# Reading a nanobody interface with an anti-sigma factor antagonist

How does a binder cover a surface where greasy side chains lie beside hydroxyls and charges, each with a different cost of leaving water? That is the problem posed by this site, formed from helices and loops of an anti-sigma factor antagonist from Bacteroidota.

Target sequence: MVLSFEGSLDTGTASFAEAEINKHINAHSKVIFNLDQTKFVSSAGLRVFLATAKKMLGLGGSLKICNANEVVTEILDMSGFSSIMDVQPDLDAAMAAFA

Starting nanobody: DVQLVESGGGLVQAGGSLRLSCAASGFTFDDYIEYWGRQAPGKGREWVSGIIQDIDFTAYASSVKGRFTISRDNAKNTLYLQMNNLKPEDTALYYCARLDGDPERPSVRRYWGQGTQVTVSS

Here is the predicted structure of the unmutated complex.
């Protein structure tokens, strides 16, 4: 299952994004966050990613992230978040990693 | 005026401890990322530790994990790095950094302090 985020994932959008994510995750879900339309991720956005990853771990599922632009990649790296998340360069790589 | 000011560096013997502080002022955005970096003489910048504000998430470079602790005092708008069991290879200029998001721009603003020198003698 692939979920896409357009624009910014920040304080103004985080609650809506989290609600939409929660509609789609189930036991043993395999989820990819495709960030190819995502311009920015704030600390509030990283909270959503972390909360989703923790929930999916508890449900026996897994979460992968792909297609982060240069700005979002820097945010993931400098926060240290990329050390705990499976970040892939593109959608094909993320899908292959589930195979 | 935005400002990041580091303090707490100095000369310390191997095995010793230091606590670095980074006071932030003048920032107006709530959506930001904070971290510590360091630069040893003749070397590039090395990420040391990051923290995500208002949640229980911290991360560390493998070379400092278990010895360094990042924390934040939100009331003082101050970021800390507690450094224990210091080694000569920890000798570097330590700087705090902040990435601010601006929802009206496609990029982040990057801010660095001038740094505080930590020197660990063997």
């Amino acid at each position: 299952m692939v979920l896409s985020f357009e624009g910014s994932l920040d304080t103004g959008t985080a609650s809506f994004a989290e609600a939409e994510i929660n509609k789609h995750i189930n036991a043993h879900s395999k989820v990819i966050f495709n960030l190819d339309q995502t311009k920015f991720v704030s600390s509030a956005g990283l909270r959503v990613f972390l909360a989703t990853a923790k929930k999916m771990l508890g449900l026996g599922g897994s979460l992968k992230i792909c297609n982060a632009n240069e700005v979002v990649t820097e945010i993931l790296d400098m926060s240290g978040f990329s050390s705990i998340m499976d970040v892939q360069p593109d959608l094909d790589a993320a899908m292959a990693a589930f195979a | 005026d935005v400002q990041l000011v580091e303090s707490g560096g100095g000369l310390v013997q191997a095995g010793g401890s230091l606590r670095l502080s980074c006071a932030a002022s003048g920032f107006t955005f709530d959506d930001y990322i904070e971290y510590w970096g360091r630069q040893a003489p003749g070397k590039g910048r090395e990420w040391v530790s990051g923290i995500i504000q208002d949640i229980d998430f911290t991360a560390y470079a493998s070379s400092v994990k278990g010895r360094f602790t990042i924390s934040r005092d939100n009331a003082k708008n101050t970021l800390y790095l507690q450094m224990n069991n210091l080694k000569p290879e920890d000798t570097a200029l330590y700087y705090c950094a902040r990435l601010d998001g601006d929802p009206e721009r496609p990029s982040v603003r990057r801010y660095w302090g001038q740094g505080t020198q930590v020197t660990v003698s063997s």

All structures and outcomes here are computed rather than measured, so real binding may differ. Numbering runs sequentially along each chain, without an antibody scheme. Every mutation is in the nanobody, and each mutant is compared with the parent sequence, the best design so far.

## The CDR loops and the target's helices

D31 in CDR1 hydrogen-bonds to target T11 and S42, while G50 in CDR2 grazes target M78 and S79. What does D31K/G50R do?

Prediction: Predicted binding is far weaker, and no reliable pose emerges. Reversing a charge or crowding the space beside glycine could each be responsible.

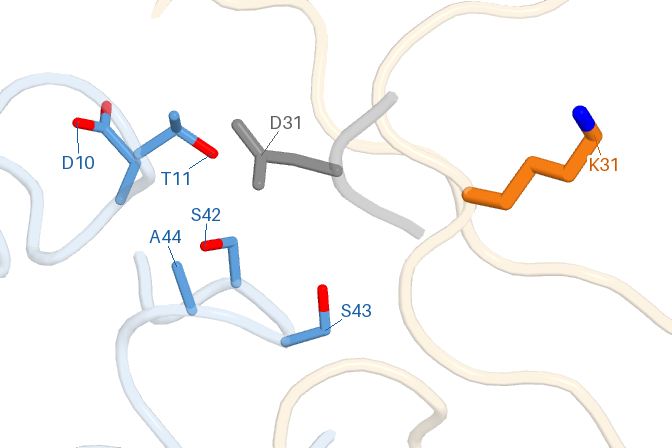
D31K laid onto the earlier pose near target T11, S42 and S43, with the old side chain gray, the new one orange and target residues blue. These views use one predicted model apiece and draw its polar contacts as dashes; a bond that most other predictions lack is treated as absent in the text.

L99 in CDR3 rests against target E74, I75 and M78. How does L99R fare?

Prediction: The mutant comes out behind, with its placement uncertain. Arginine could pair with the glutamate, but probably suits the two nonpolar neighbors less well than leucine.

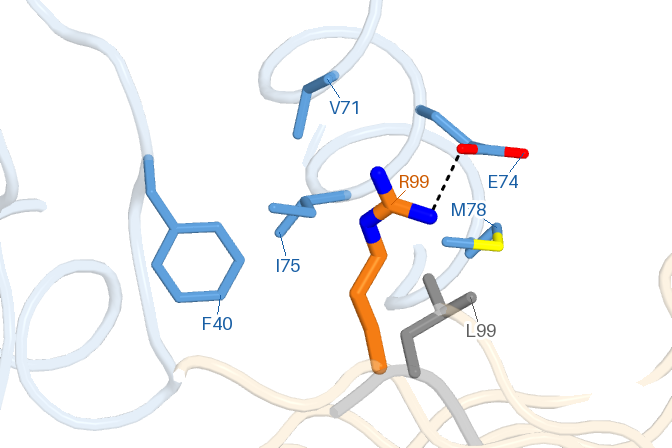
L99R beside target E74, I75 and M78.

What if L99K puts lysine in place of that leucine against target E74, I75 and M78?

Prediction: Predicted affinity decreases sharply, again without a dependable pose. Both results suggest a cost to burying positive charge here.

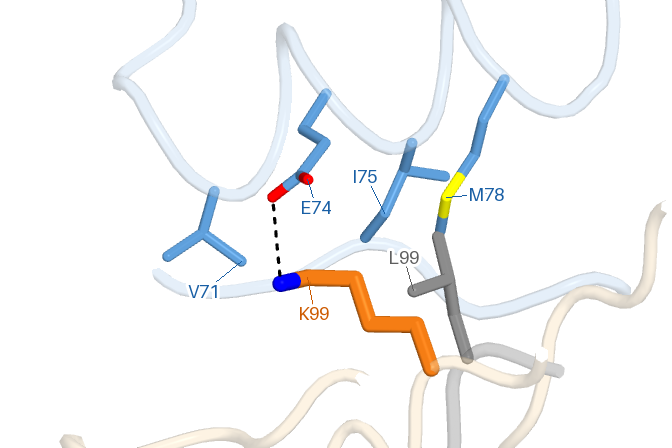
L99K beside target V71, E74, I75 and M78.

D30 in CDR1 has no lasting contact with the target. Does D30S matter?

Prediction: Predicted binding is essentially unchanged, and the parent sequence stays. Serine only brushes target S43, consistent with a peripheral position.

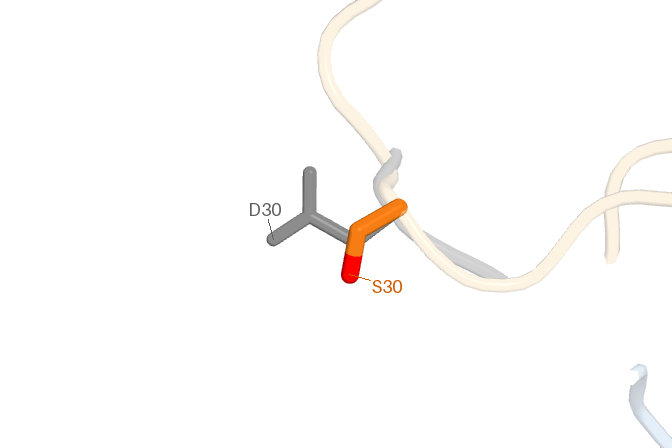
D30S, with no target residue near enough to show.

In CDR2, I52 lies against target S43 and L46, and F57 against target G80, F81 and I84. What follows from I52D/F57H?

Prediction: This pair falls far behind and cannot be placed with confidence. Making two hydrophobic contacts more polar is a plausible cause, though their shares cannot be separated.

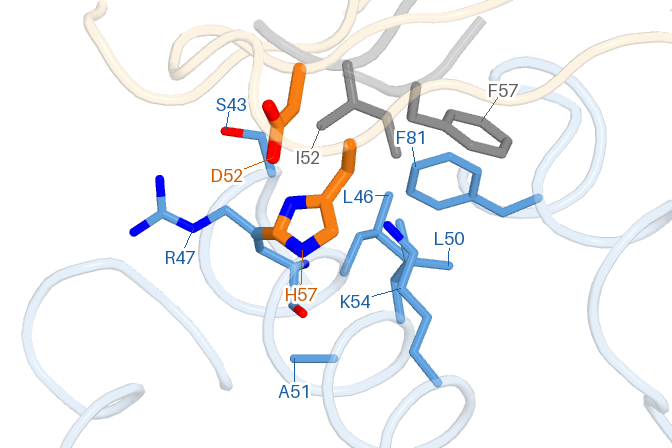
I52D/F57H near target S43, L46, R47 and F81.

## Around target S43 and F40

D54 in CDR2 makes only glancing contact with target R47. What is the effect of D54S?

Prediction: Predicted affinity increases, and this becomes the parent sequence. Serine lightly touches target S43. Binder D31 trades its hydrogen bonds with target T11 for bonds to S43, which binder I33 stops touching. Removing a negative charge may let these loops settle more favorably.

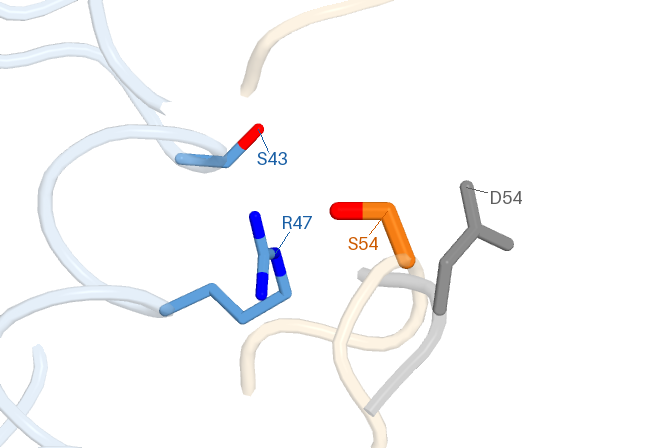
D54S with target S43 and R47.

Neither P103 nor R109 in CDR3 touches the target consistently. How does P103S/R109T compare?

Prediction: It comes out ahead, and both mutations are carried forward. Binder S103 meets target F40 and makes a backbone hydrogen bond to target S8, while binder T109 remains out of contact. Unlike proline, serine has a backbone NH and bends readily, which may help, although this pair alone cannot assign credit.

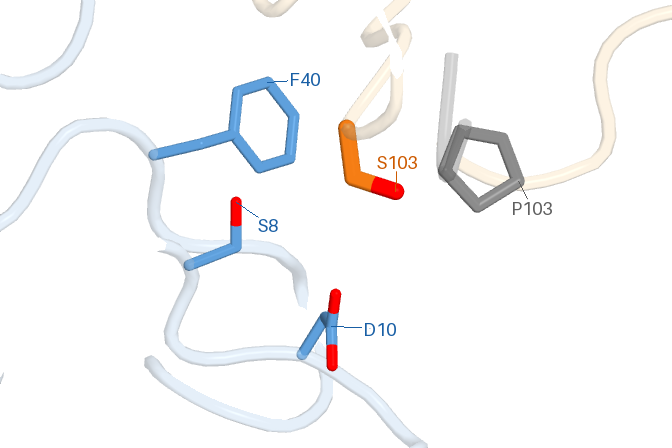
P103S near target S8, D10 and F40.

I55 in CDR2 now leans on target S43, L46 and R47. What happens with I55H?

Prediction: Modelled binding is much weaker. Histidine keeps no stable target contact, although binder I52 picks up target S43 and L46. A branched hydrocarbon apparently fits this surface better than a flat, polar ring.

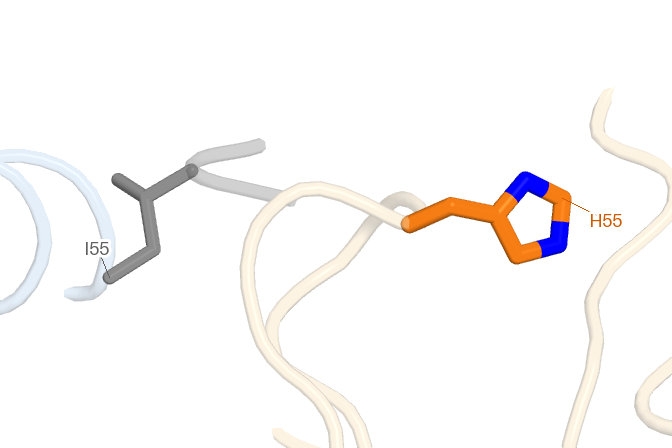
I55H, with the old binder laid onto the new pose and no target residue close enough to draw.

I33 in CDR1 sits against target I75 and S79. Where does I33R leave the design?

Prediction: It ends up behind the parent sequence. Arginine hydrogen-bonds to the backbone of target V41, but that probably fails to repay the lost isoleucine packing.

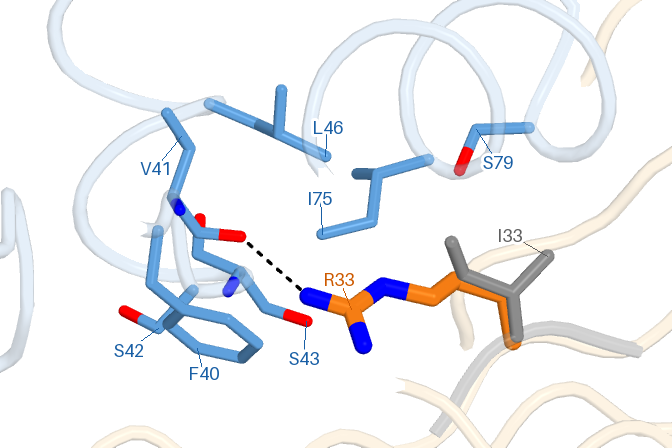
I33R among target V41, I75 and S79.

D102 in CDR3 just skims target F40. What does D102S change?

Prediction: Predicted affinity decreases. Serine skims the same ring, but binder S103 loses its bond to target S8. Aspartate may help shape the loop despite making little direct contact.

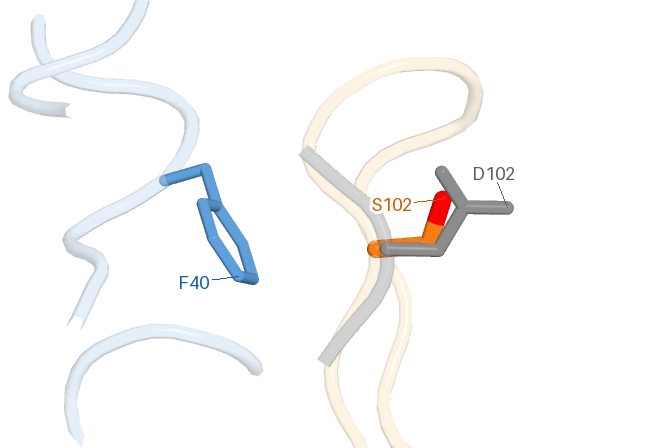
D102S beside target F40.

Y32 in CDR1 has no persistent target partner, whereas S54 in CDR2 now hydrogen-bonds to target S43. How does Y32P/S54E perform?

Prediction: Computed binding is weaker. Glutamate keeps the hydrogen bond, but binder D31 loses its packing against target S42. Proline may distort CDR1, or restoring an acid at binder position 54 may be costly.

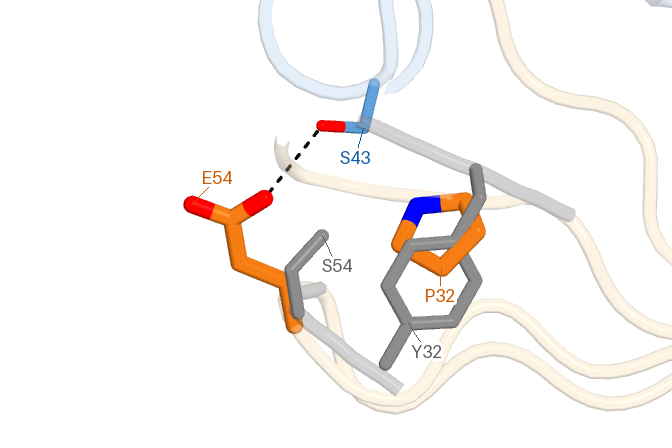
Y32P/S54E with target S43.

Binder D102 is only just within reach of target F40. What comes of the bulkier D102W?

Prediction: Predicted affinity drops steeply. Tryptophan spreads across target F40, S42, S43, L46 and I75, while binder D31 and L99 both lose contacts. The large ring seems to displace interactions worth more than those it adds.

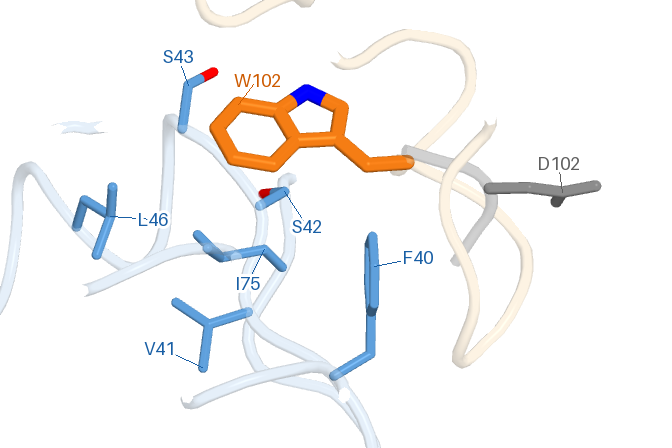
D102W among target F40, S42, S43, L46 and I75.

## The target's helical face

Binder F57 covers target L50, G80, F81 and I84, and binder D102 grazes target F40. What is expected of F57L/D102T?

Prediction: The mutant lands far behind, with no trustworthy pose. Leucine may fill the patch less completely, but other replacements of binder D102 are unfavorable on their own, so the missing ring cannot simply be blamed.

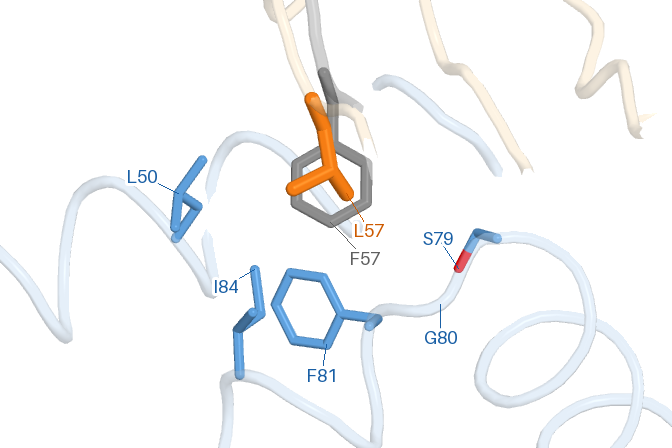
F57L near target L50, G80, F81 and I84.

Binder L99 still contacts target E74, I75 and M78. How does L99R behave in the updated parent sequence?

Prediction: Predicted binding is again weaker. This time arginine forms a salt bridge with target E74 and lies along I75 and M78, but binder D31 and I55 give up contacts around target S43. Accommodating the charge appears to cost more than the bridge returns.

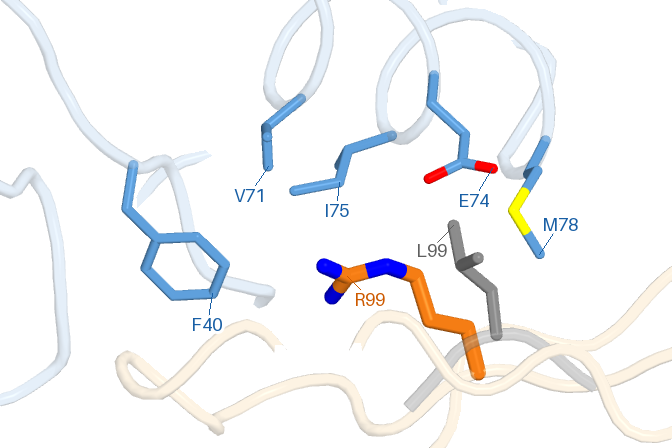
L99R with target F40, E74, I75 and M78.

## The polar rim

Binder S103 touches target F40 and bonds through its backbone to target S8. What does the reversion S103P do?

Prediction: Expected affinity decreases. Proline loses the hydrogen bond and scarcely reaches the ring. Because binder T109 stays in place, this supports a contribution from serine itself to the earlier gain.

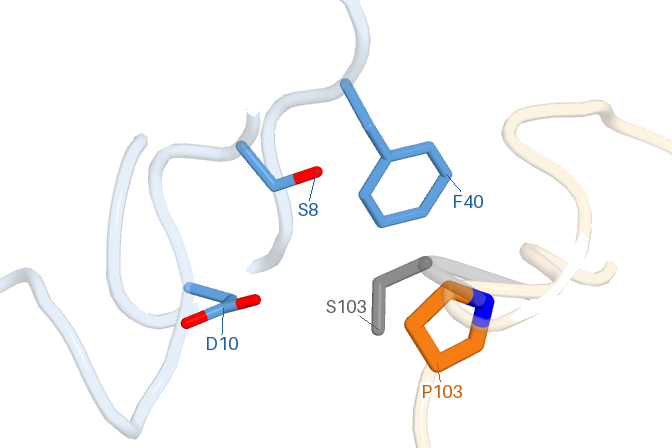
S103P near target S8, D10 and F40.

Binder S54 hydrogen-bonds to target S43. Does lengthening it with S54Q make a difference?

Prediction: The two come out about level, so serine is kept. Glutamine instead makes a backbone hydrogen bond to target R47. Across the variants here, neutrality seems to matter more than length.

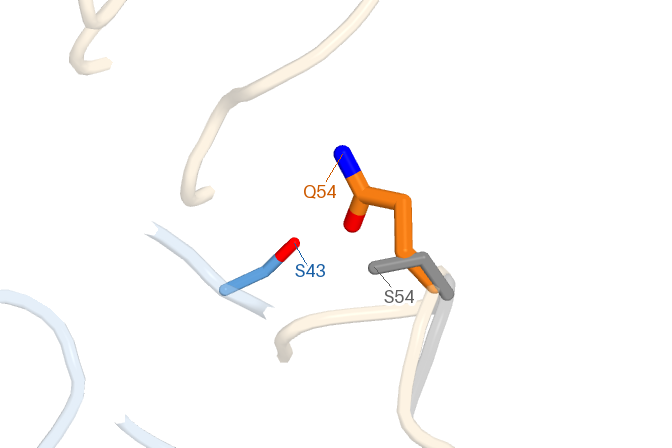
S54Q beside target S43.

How does S103D fare in place of the serine that contacts target S8 and F40?

Prediction: It trails the parent sequence. Aspartate lies against target D10 and T11 and hydrogen-bonds to T11 and S42, while binder D31 and L99 lose some packing. Bringing two acids together and abandoning the original contacts may outweigh the new bonds.

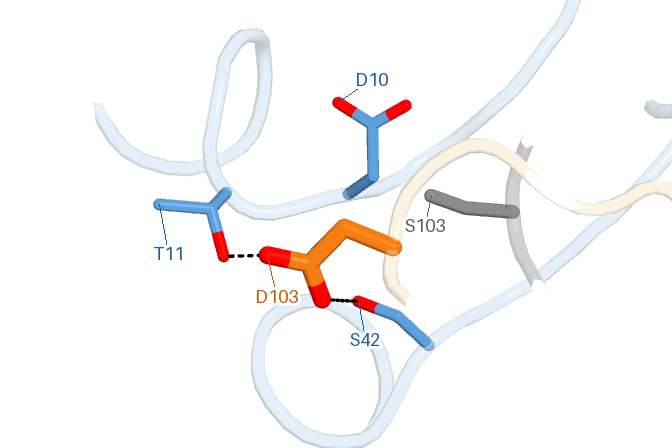
S103D near target D10, T11 and S42, with the old binder laid onto the new pose.

## The patches around target F40 and F81

G101 in CDR3 hardly reaches target F40. What happens when G101L gives it a side chain?

Prediction: Predicted binding is stronger, and the mutation joins the parent sequence. Leucine nestles against target F40, S42 and I75, and binder V108 gains contact with the same phenylalanine. Covering this largely nonpolar surface probably outweighs two losses: the bond from binder S103 to target S8, and the contact of binder L99 with target M78.

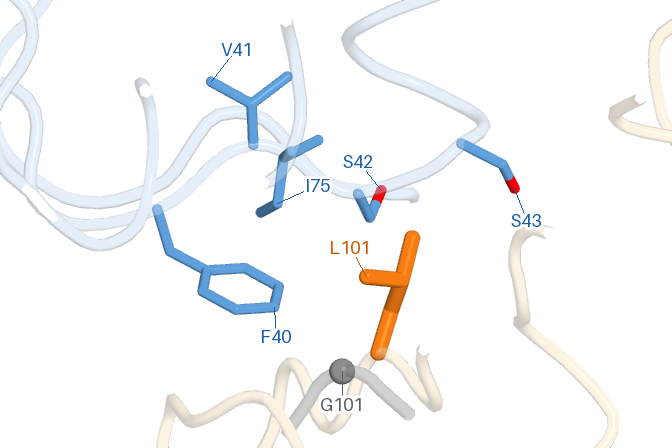
G101L among target F40, S42 and I75.

Binder F57 rests on target L50, G80, F81 and I84, and V108 in CDR3 on target F40, V71 and I75. What results from F57H/V108L?

Prediction: Predicted affinity holds roughly steady, and neither mutation is kept. Histidine touches target F81 and hydrogen-bonds to the backbone of S79, while leucine adds target E74 to valine's contacts. The changes may each be neutral or may offset one another.

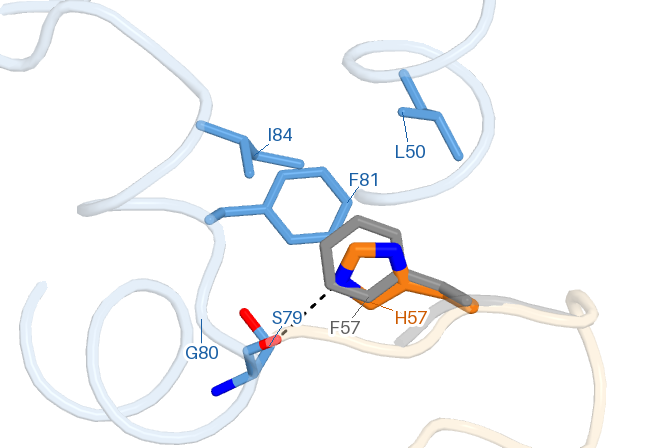
F57H near target L50, S79, F81 and I84.

## The whole interface

The best design overall carries D54S/G101L/P103S/R109T. It comes out far ahead of the starting nanobody in the prediction, with moderate confidence in its modelled interface.

Final sequence: DVQLVESGGGLVQAGGSLRLSCAASGFTFDDYIEYWGRQAPGKGREWVSGIIQSIDFTAYASSVKGRFTISRDNAKNTLYLQMNNLKPEDTALYYCARLDLDSERPSVTRYWGQGTQVTVSS

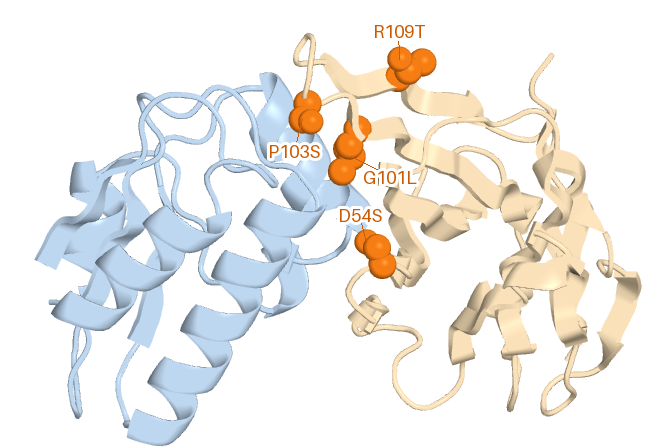
The final complex, with the target pale blue, the binder pale orange and the side chains of D54S/G101L/P103S/R109T as orange spheres.

The predictions favor a hydrophobic center. Binder I33, I55 and L99 supply aliphatic side chains against the target's helices, and binder L101 extends that cover to target F40. Binder Y35 and W47 lie over target M78, and binder R110 pairs with target E74, though these positions are untested. Binder F57 and V108 add packing, but can be replaced together with little change.

At the rim, the predictions favor a neutral polar residue at binder position 54, aspartate at 102 and serine at 103, with binder D31 hydrogen-bonding to target S43. They disfavor positive charge at binder positions 33 and 99, histidine at 55, tryptophan at 102, and proline or aspartate at 103. For this target, they reward covering the nonpolar surface, and an added salt bridge or hydrogen bond often fails to make up for disturbed packing.